Mutations in a minibinder against a Paenibacillus DUF1934 protein

The target is a DUF1934 domain-containing protein from Paenibacillus. Its site is formed by strands and their connecting loops, with aliphatic, aromatic and polar side chains. The complexes of target and binder described here are models, and every binding outcome is a prediction drawn from them, not a measurement.

Target sequence: MADKQAVNLRIVSMAGGQTTRQQTFGDVYFKGEHLYIRYLENESELGRTTTVIKISKGRIRVLRQGAIVSEQSFAEGERLGGFYETPHGRLELMTVTDRLDVKLEGGYGTLRWSYTLFAGEEEAGTFELQVDVDPAG

Starting binder, 93 residues: MKKKSKKLIIKLIVFALRLLPILPNDPENKELYKLAIKILGLLIELKKNPKFVDKVEKYLDKLEEASDDEEILDQVEEAKKILKKYVEEKKKQ

The starting binder meets the target mainly through helices 1 and 2 and serves as the first reference. Each trial mutates the reference, the best design so far, and is compared with it. Mutations always refer to the binder.

In trial 1, L23I and P24I are predicted to weaken binding greatly. Both lie in helix 1, where L23 rests against target I11 and L129, and P24 against target Q22, Y39 and E41. Two β-branched side chains may fit this stretch poorly, but the variant cannot be placed reliably, so its contacts are unknown.

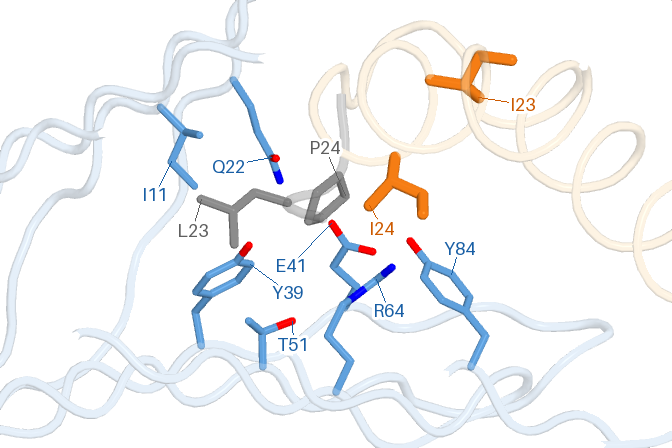
L23I and P24I laid onto the earlier pose near target I11, Q22, Y39 and E41, with old side chains gray, new ones orange and target residues blue. Here and below, any dashes link polar atoms that lie close in one sampled model; some don't hold up in repeat predictions, and the text doesn't count them.

Trial 2 combines E45D and E71R, and predicted affinity is much lower. Binder E45, in a loop, hydrogen-bonds to target H88, while E71 in helix 4 only grazes target G16, G17 and Q18. The shorter aspartate might not reach the histidine, although no dependable model emerges to separate this from the charge reversal at 71.

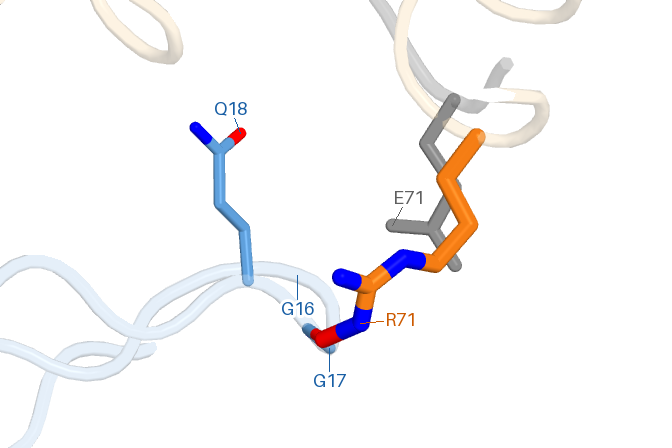
E71R beside target G16, G17 and Q18.

I22A and P24A, in trial 3, give a large predicted loss. In the reference, binder I22 sits among target V62, Q72, F74 and Y115. The variant's placement is uncertain, but two alanines would plausibly leave too little nonpolar surface to fill this part of the site.

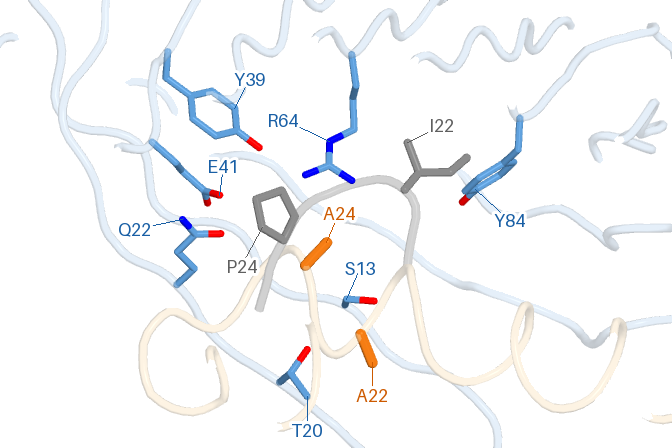
I22A and P24A laid onto the earlier pose near target Q22, Y39, E41 and R64.

With I22P and L23I in trial 4, predicted affinity is essentially unchanged. P22 lies against target Y115, F127 and L129, I23 keeps the leucine's partners, and P24 trades target Y39 for R64. Nonpolar packing seems able to rearrange here. The tolerance of L23I points toward P24I, or the pairing, as the problem in trial 1.

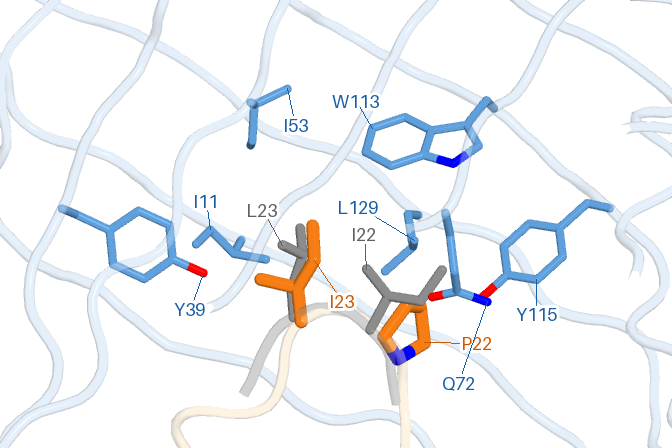
I22P and L23I with target I11, Y115 and L129.

Trial 5 introduces P21I and P24Y, and predicted affinity decreases. P21 in helix 1 makes only glancing contact with target S13, R64 and Y84. Replacing both prolines adds bulk and frees the backbone, either of which could disturb the fit, but the model is too uncertain to tell.

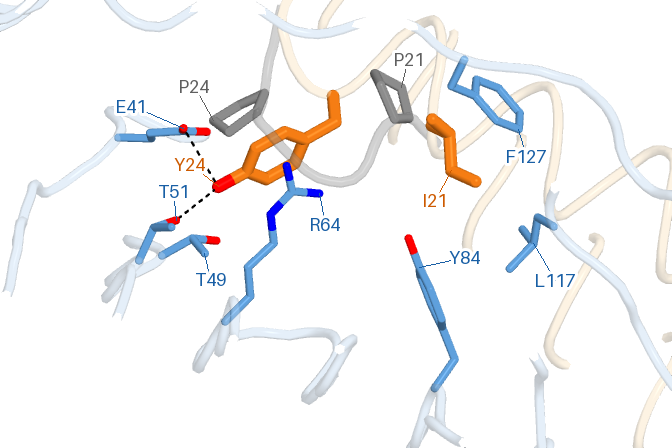
P21I and P24Y near target E41, R64, Y84 and F127.

The helix 1 mutations I10K and L20F of trial 6 are predicted to weaken binding. In the reference, I10 leans on target E122 and the backbone of L20 hydrogen-bonds to target Y84. A lysine could in principle pair with E122, but no well-defined complex supports this, and the phenyl ring at 20 may be too large.

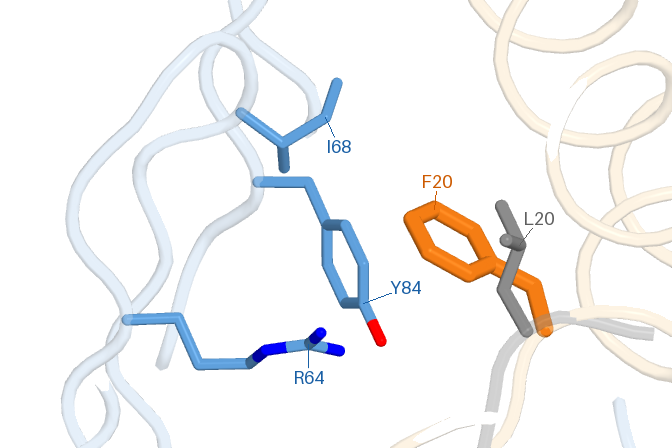
L20F near target R64, I68 and Y84.

For P24I, N25D and E45K in trial 7, predicted affinity falls sharply. The mutations alter the packing at 24, the hydrogen bond from N25 in helix 1 to target T20, and that from binder E45 to target H88. With no trustworthy placement, the cause cannot be assigned.

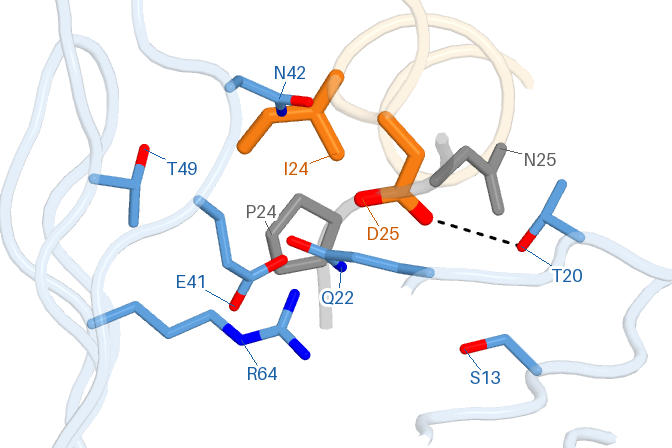
P24I and N25D near target T20, Q22, E41 and R64.

Trial 8 makes L20I, K34D and E71Y, and predicted affinity is higher. In helix 2, K34 had formed a salt bridge with target E45 and touched L46; D34 instead hydrogen-bonds to the backbone of target E45, as suits a short carboxylate facing a loop. Y71 lays its ring against target G16 and Q18, whereas I20 loses the bond to Y84 and has no persistent partner. The binder also shifts, bringing P21 onto target F127 and I22 toward A15 and T20, so no single mutation can be credited. All three are carried forward in the new reference.

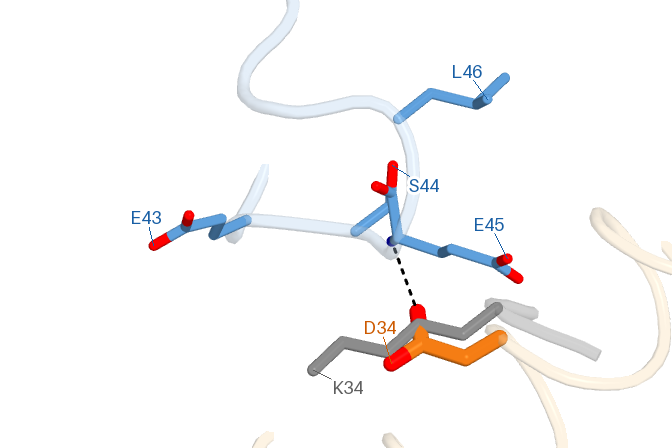
K34D beside target E43, S44, E45 and L46.

A large predicted loss follows V14Y, P24Y and I44L in trial 9. V14 in helix 1 fits against target E122 and A124, P24 now against T20, and I44 in helix 2 against H88, G89 and L91. The tyrosines may overfill spaces occupied by small residues, though the variant settles into no clear position.

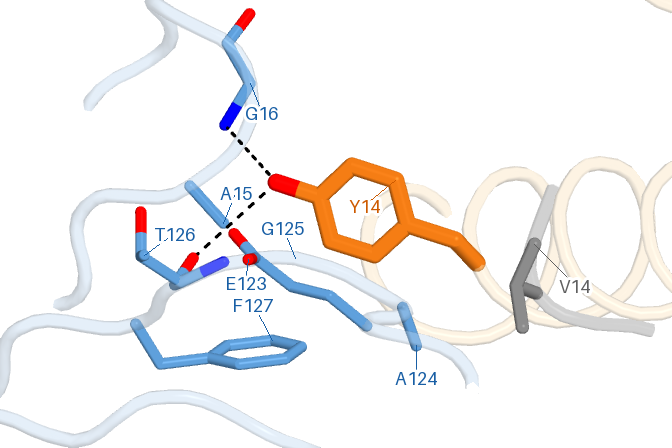
V14Y near target E123, A124, G125 and F127.

In trial 10, V14I, I22N and N25T lower predicted affinity. I14 keeps the valine's contacts. N22 gives up target A15, Q18 and T20 for hydrogen bonds to R64 and Y115, and T25 bonds to target Q22 and E41 in place of N42. Binder K11 loses its salt bridge to target E122. The new hydrogen bonds apparently do not repay the lost packing and charge pairing.

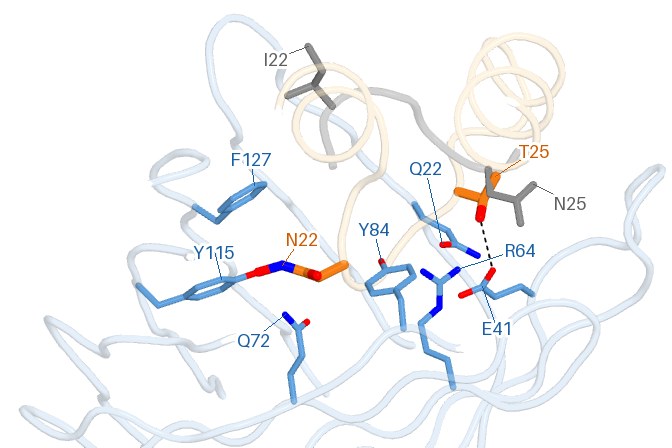
I22N and N25T with target Q22, E41, R64 and Y115, the old binder laid onto the new pose.

L17R and D26T are predicted to weaken binding severely in trial 11. L17 in helix 1 sits loosely over target L91, L93, L117 and F127; R17 presses on L117, probably burying a charge in this nonpolar patch at a cost. Loop residue 26 skims target N42 before and after. In addition, binder D34 comes close to the like-charged target E45, and I22 loses its backbone bond to T20.

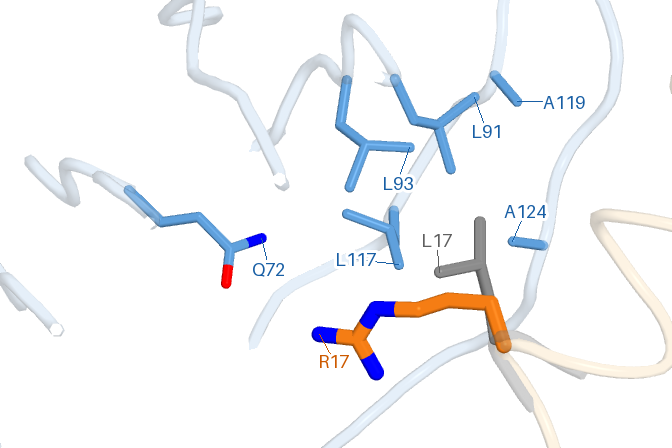
L17R among target L91, L93, L117 and A119.

Trial 12, with P21Q, N49D and K90I, yields a predicted loss. Q21 retains target F127, adds L117 and hydrogen-bonds to Y115, while binder positions 49, in a loop, and 90, in helix 4, stay clear of the target. Binder I44 and K48 both let go of target H88, which may outweigh the added contacts.

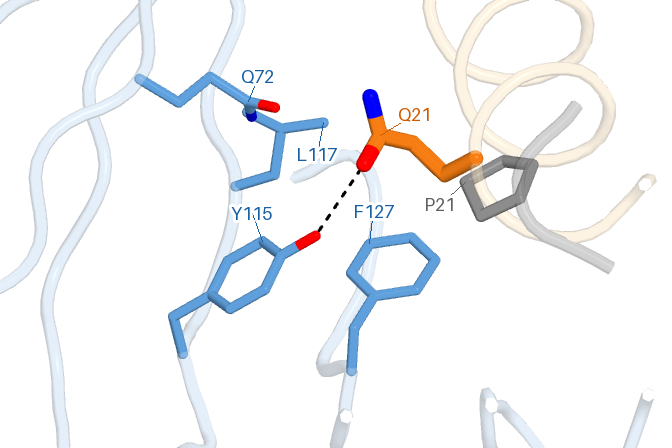
P21Q with target Y115, L117 and F127.

Predicted affinity increases in trial 13 with G41D and E45D. G41 in helix 2 hardly reaches target H88, whereas D41 packs against T86, P87 and H88 and hydrogen-bonds to T86 and to both the side chain and backbone of H88. Binder D45 loses the glutamate's bond to H88, so D41 appears to take over the hold on this loop, a substitute absent in trial 2. Binder I20 also gains target Y84, as P21 leaves F127. Both mutations enter the reference.

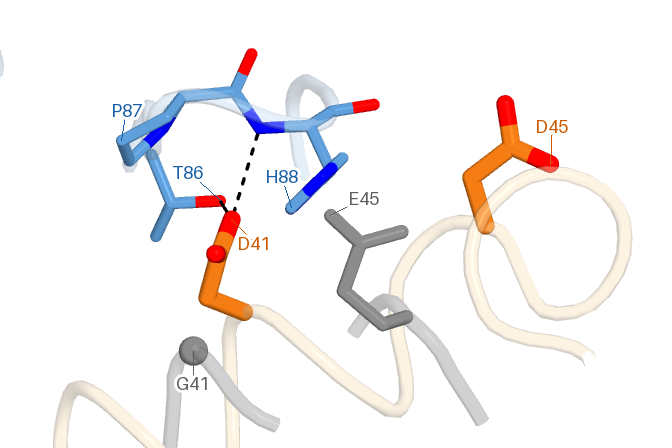
G41D and E45D beside target T86, P87 and H88.

Trial 14 pairs L17V with P24L, for a predicted gain. The smaller V17 moves from target L91 and L93 to Y84 and L117, and L24 keeps the proline's current partners, target E41 and R64. P21 regains target F127, and I22 leaves V62, Q72 and F74 for A15. Helix 1 may seat better, although the two contributions are not separated. Proline is evidently dispensable at 24 in this background, and the variant becomes the reference.

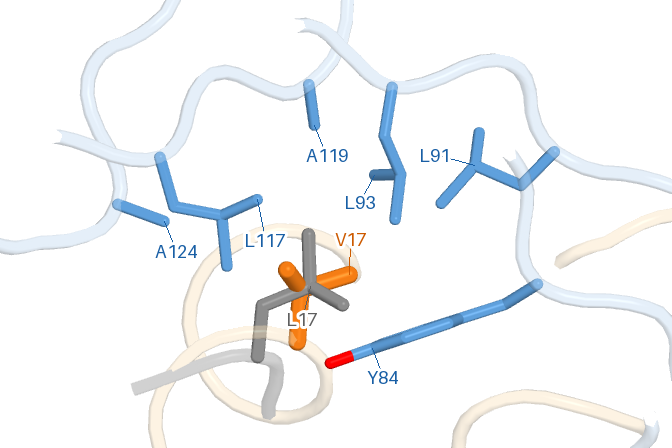
L17V among target Y84, L91, L93 and L117.

P21N and N25W leave predicted affinity about the same in trial 15. N21 keeps target F127, adds L117 and hydrogen-bonds to Q72, Y84 and Y115. Where N25 touched only target S13, W25 also reaches I11, V62, R64, W113 and L129, while L24 loses target E41. The contacts do not explain why this richer interface brings no benefit, and the reference stands.

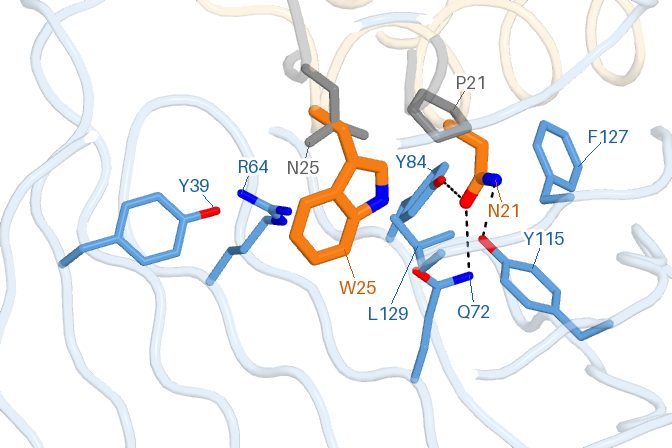
P21N and N25W with target R64, Q72, Y84, Y115 and L129.

With I22A and I44F in trial 16, predicted affinity is lower. A22 scarcely reaches target A15, which the isoleucine had contacted. F44 keeps target H88 through L91 and adds T86, but binder D41 loses target P87 and K48 loses H88. Either reduced packing at 22 or crowding of the loop could be responsible.

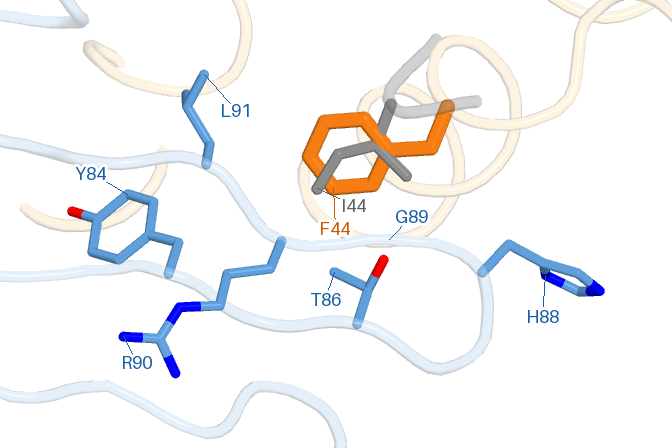
I44F against target T86, H88, G89, R90 and L91.

Trial 17 brings I20R and D69T, and predicted affinity decreases markedly. I20 lies against target I68 and Y84, and the loop residue D69 hydrogen-bonds to target Q18. The variant has no reliable bound arrangement, but a long charged side chain seems ill suited to the first spot, and threonine may lose the bond at the second.

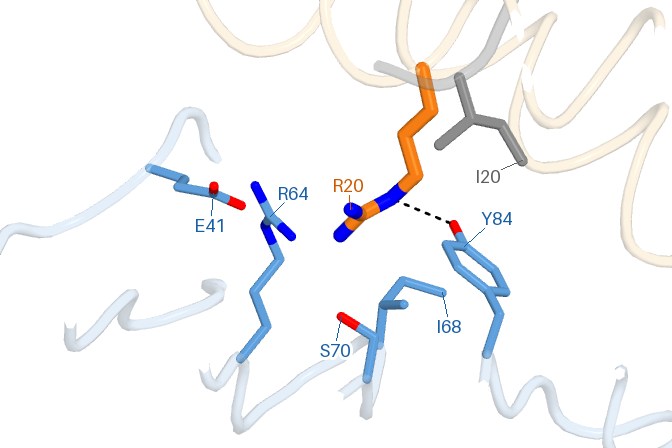
I20R near target R64, I68 and Y84.

In trial 18, P21N and I44F produce no appreciable change in predicted affinity. N21 makes the same hydrogen bonds as in trial 15, and F44 the same contacts as in trial 16, while binder I22, L24 and N25 each lose a packing partner. The phenylalanine appears tolerable, suggesting that I22A drove the loss in trial 16, though neither is tested alone.

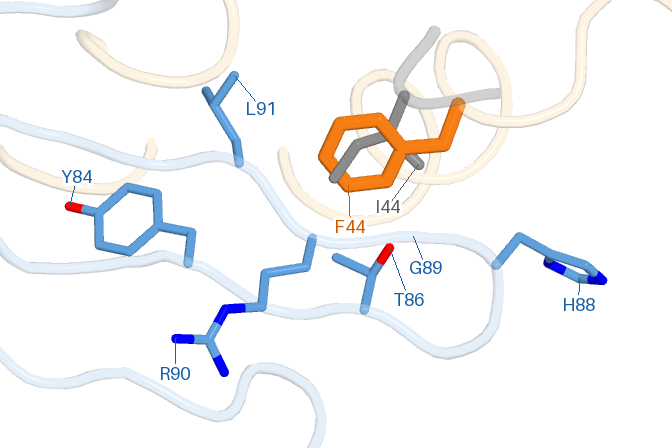
I44F with target Y84, T86, H88 and L91.

D68K and E70D, in trial 19, are predicted to leave binding as it is. Binder positions 68, in a loop, and 70, in helix 4, make no lasting contact with the target before or after, which probably explains why even a charge reversal matters little.

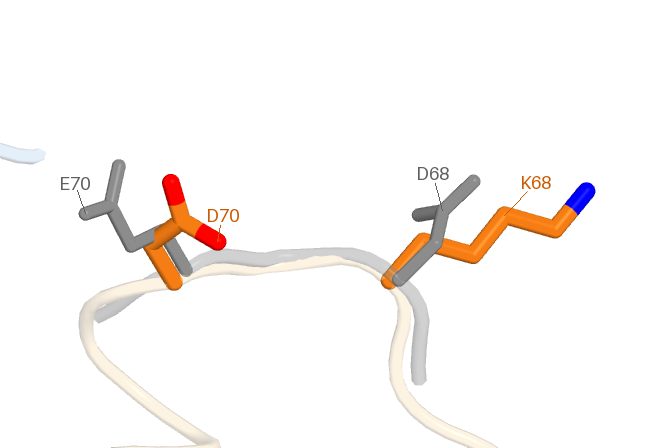
D68K and E70D, with no target residue close enough to be drawn.

The best design is the reference from trial 14, carrying L17V, L20I, P24L, K34D, G41D, E45D and E71Y. Its interface is modelled with confidence, and its predicted affinity is much higher than that of the starting binder.

Final binder: MKKKSKKLIIKLIVFAVRLIPILLNDPENKELYDLAIKILDLLIDLKKNPKFVDKVEKYLDKLEEASDDEYILDQVEEAKKILKKYVEEKKKQ

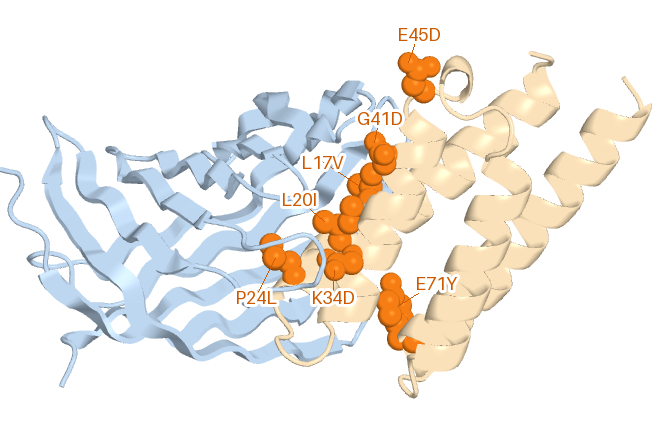
The final complex, with the target pale blue, the binder pale orange and side chains that differ from the start as orange spheres.

Against this target, the predictions favor a largely aliphatic face on helix 1: I10, I13 and V14 against target E122, L91 and A124, V17 and I20 around Y84, P21 on F127, I22 on A15, and L24 against E41 and R64. Binder R18 adds a hydrogen bond to the backbone of target A124. On helix 2, they favor aspartates at 34 and 41 that hydrogen-bond to the target's S44–L46 and T86–H88 loops, supported by nonpolar residues at 37, 40 and 44. Binder D69 and Y71 add a hydrogen bond and aromatic packing at target Q18.

The predictions argue against arginine at 17 or 20, aromatic bulk at 14, 20 or 24, alanine or asparagine at 22, and loosening the hold on target H88, with the caution that each of these comes from combined mutations. Extra contacts at 21, 25 and 44 bring no predicted gain in the combinations tried.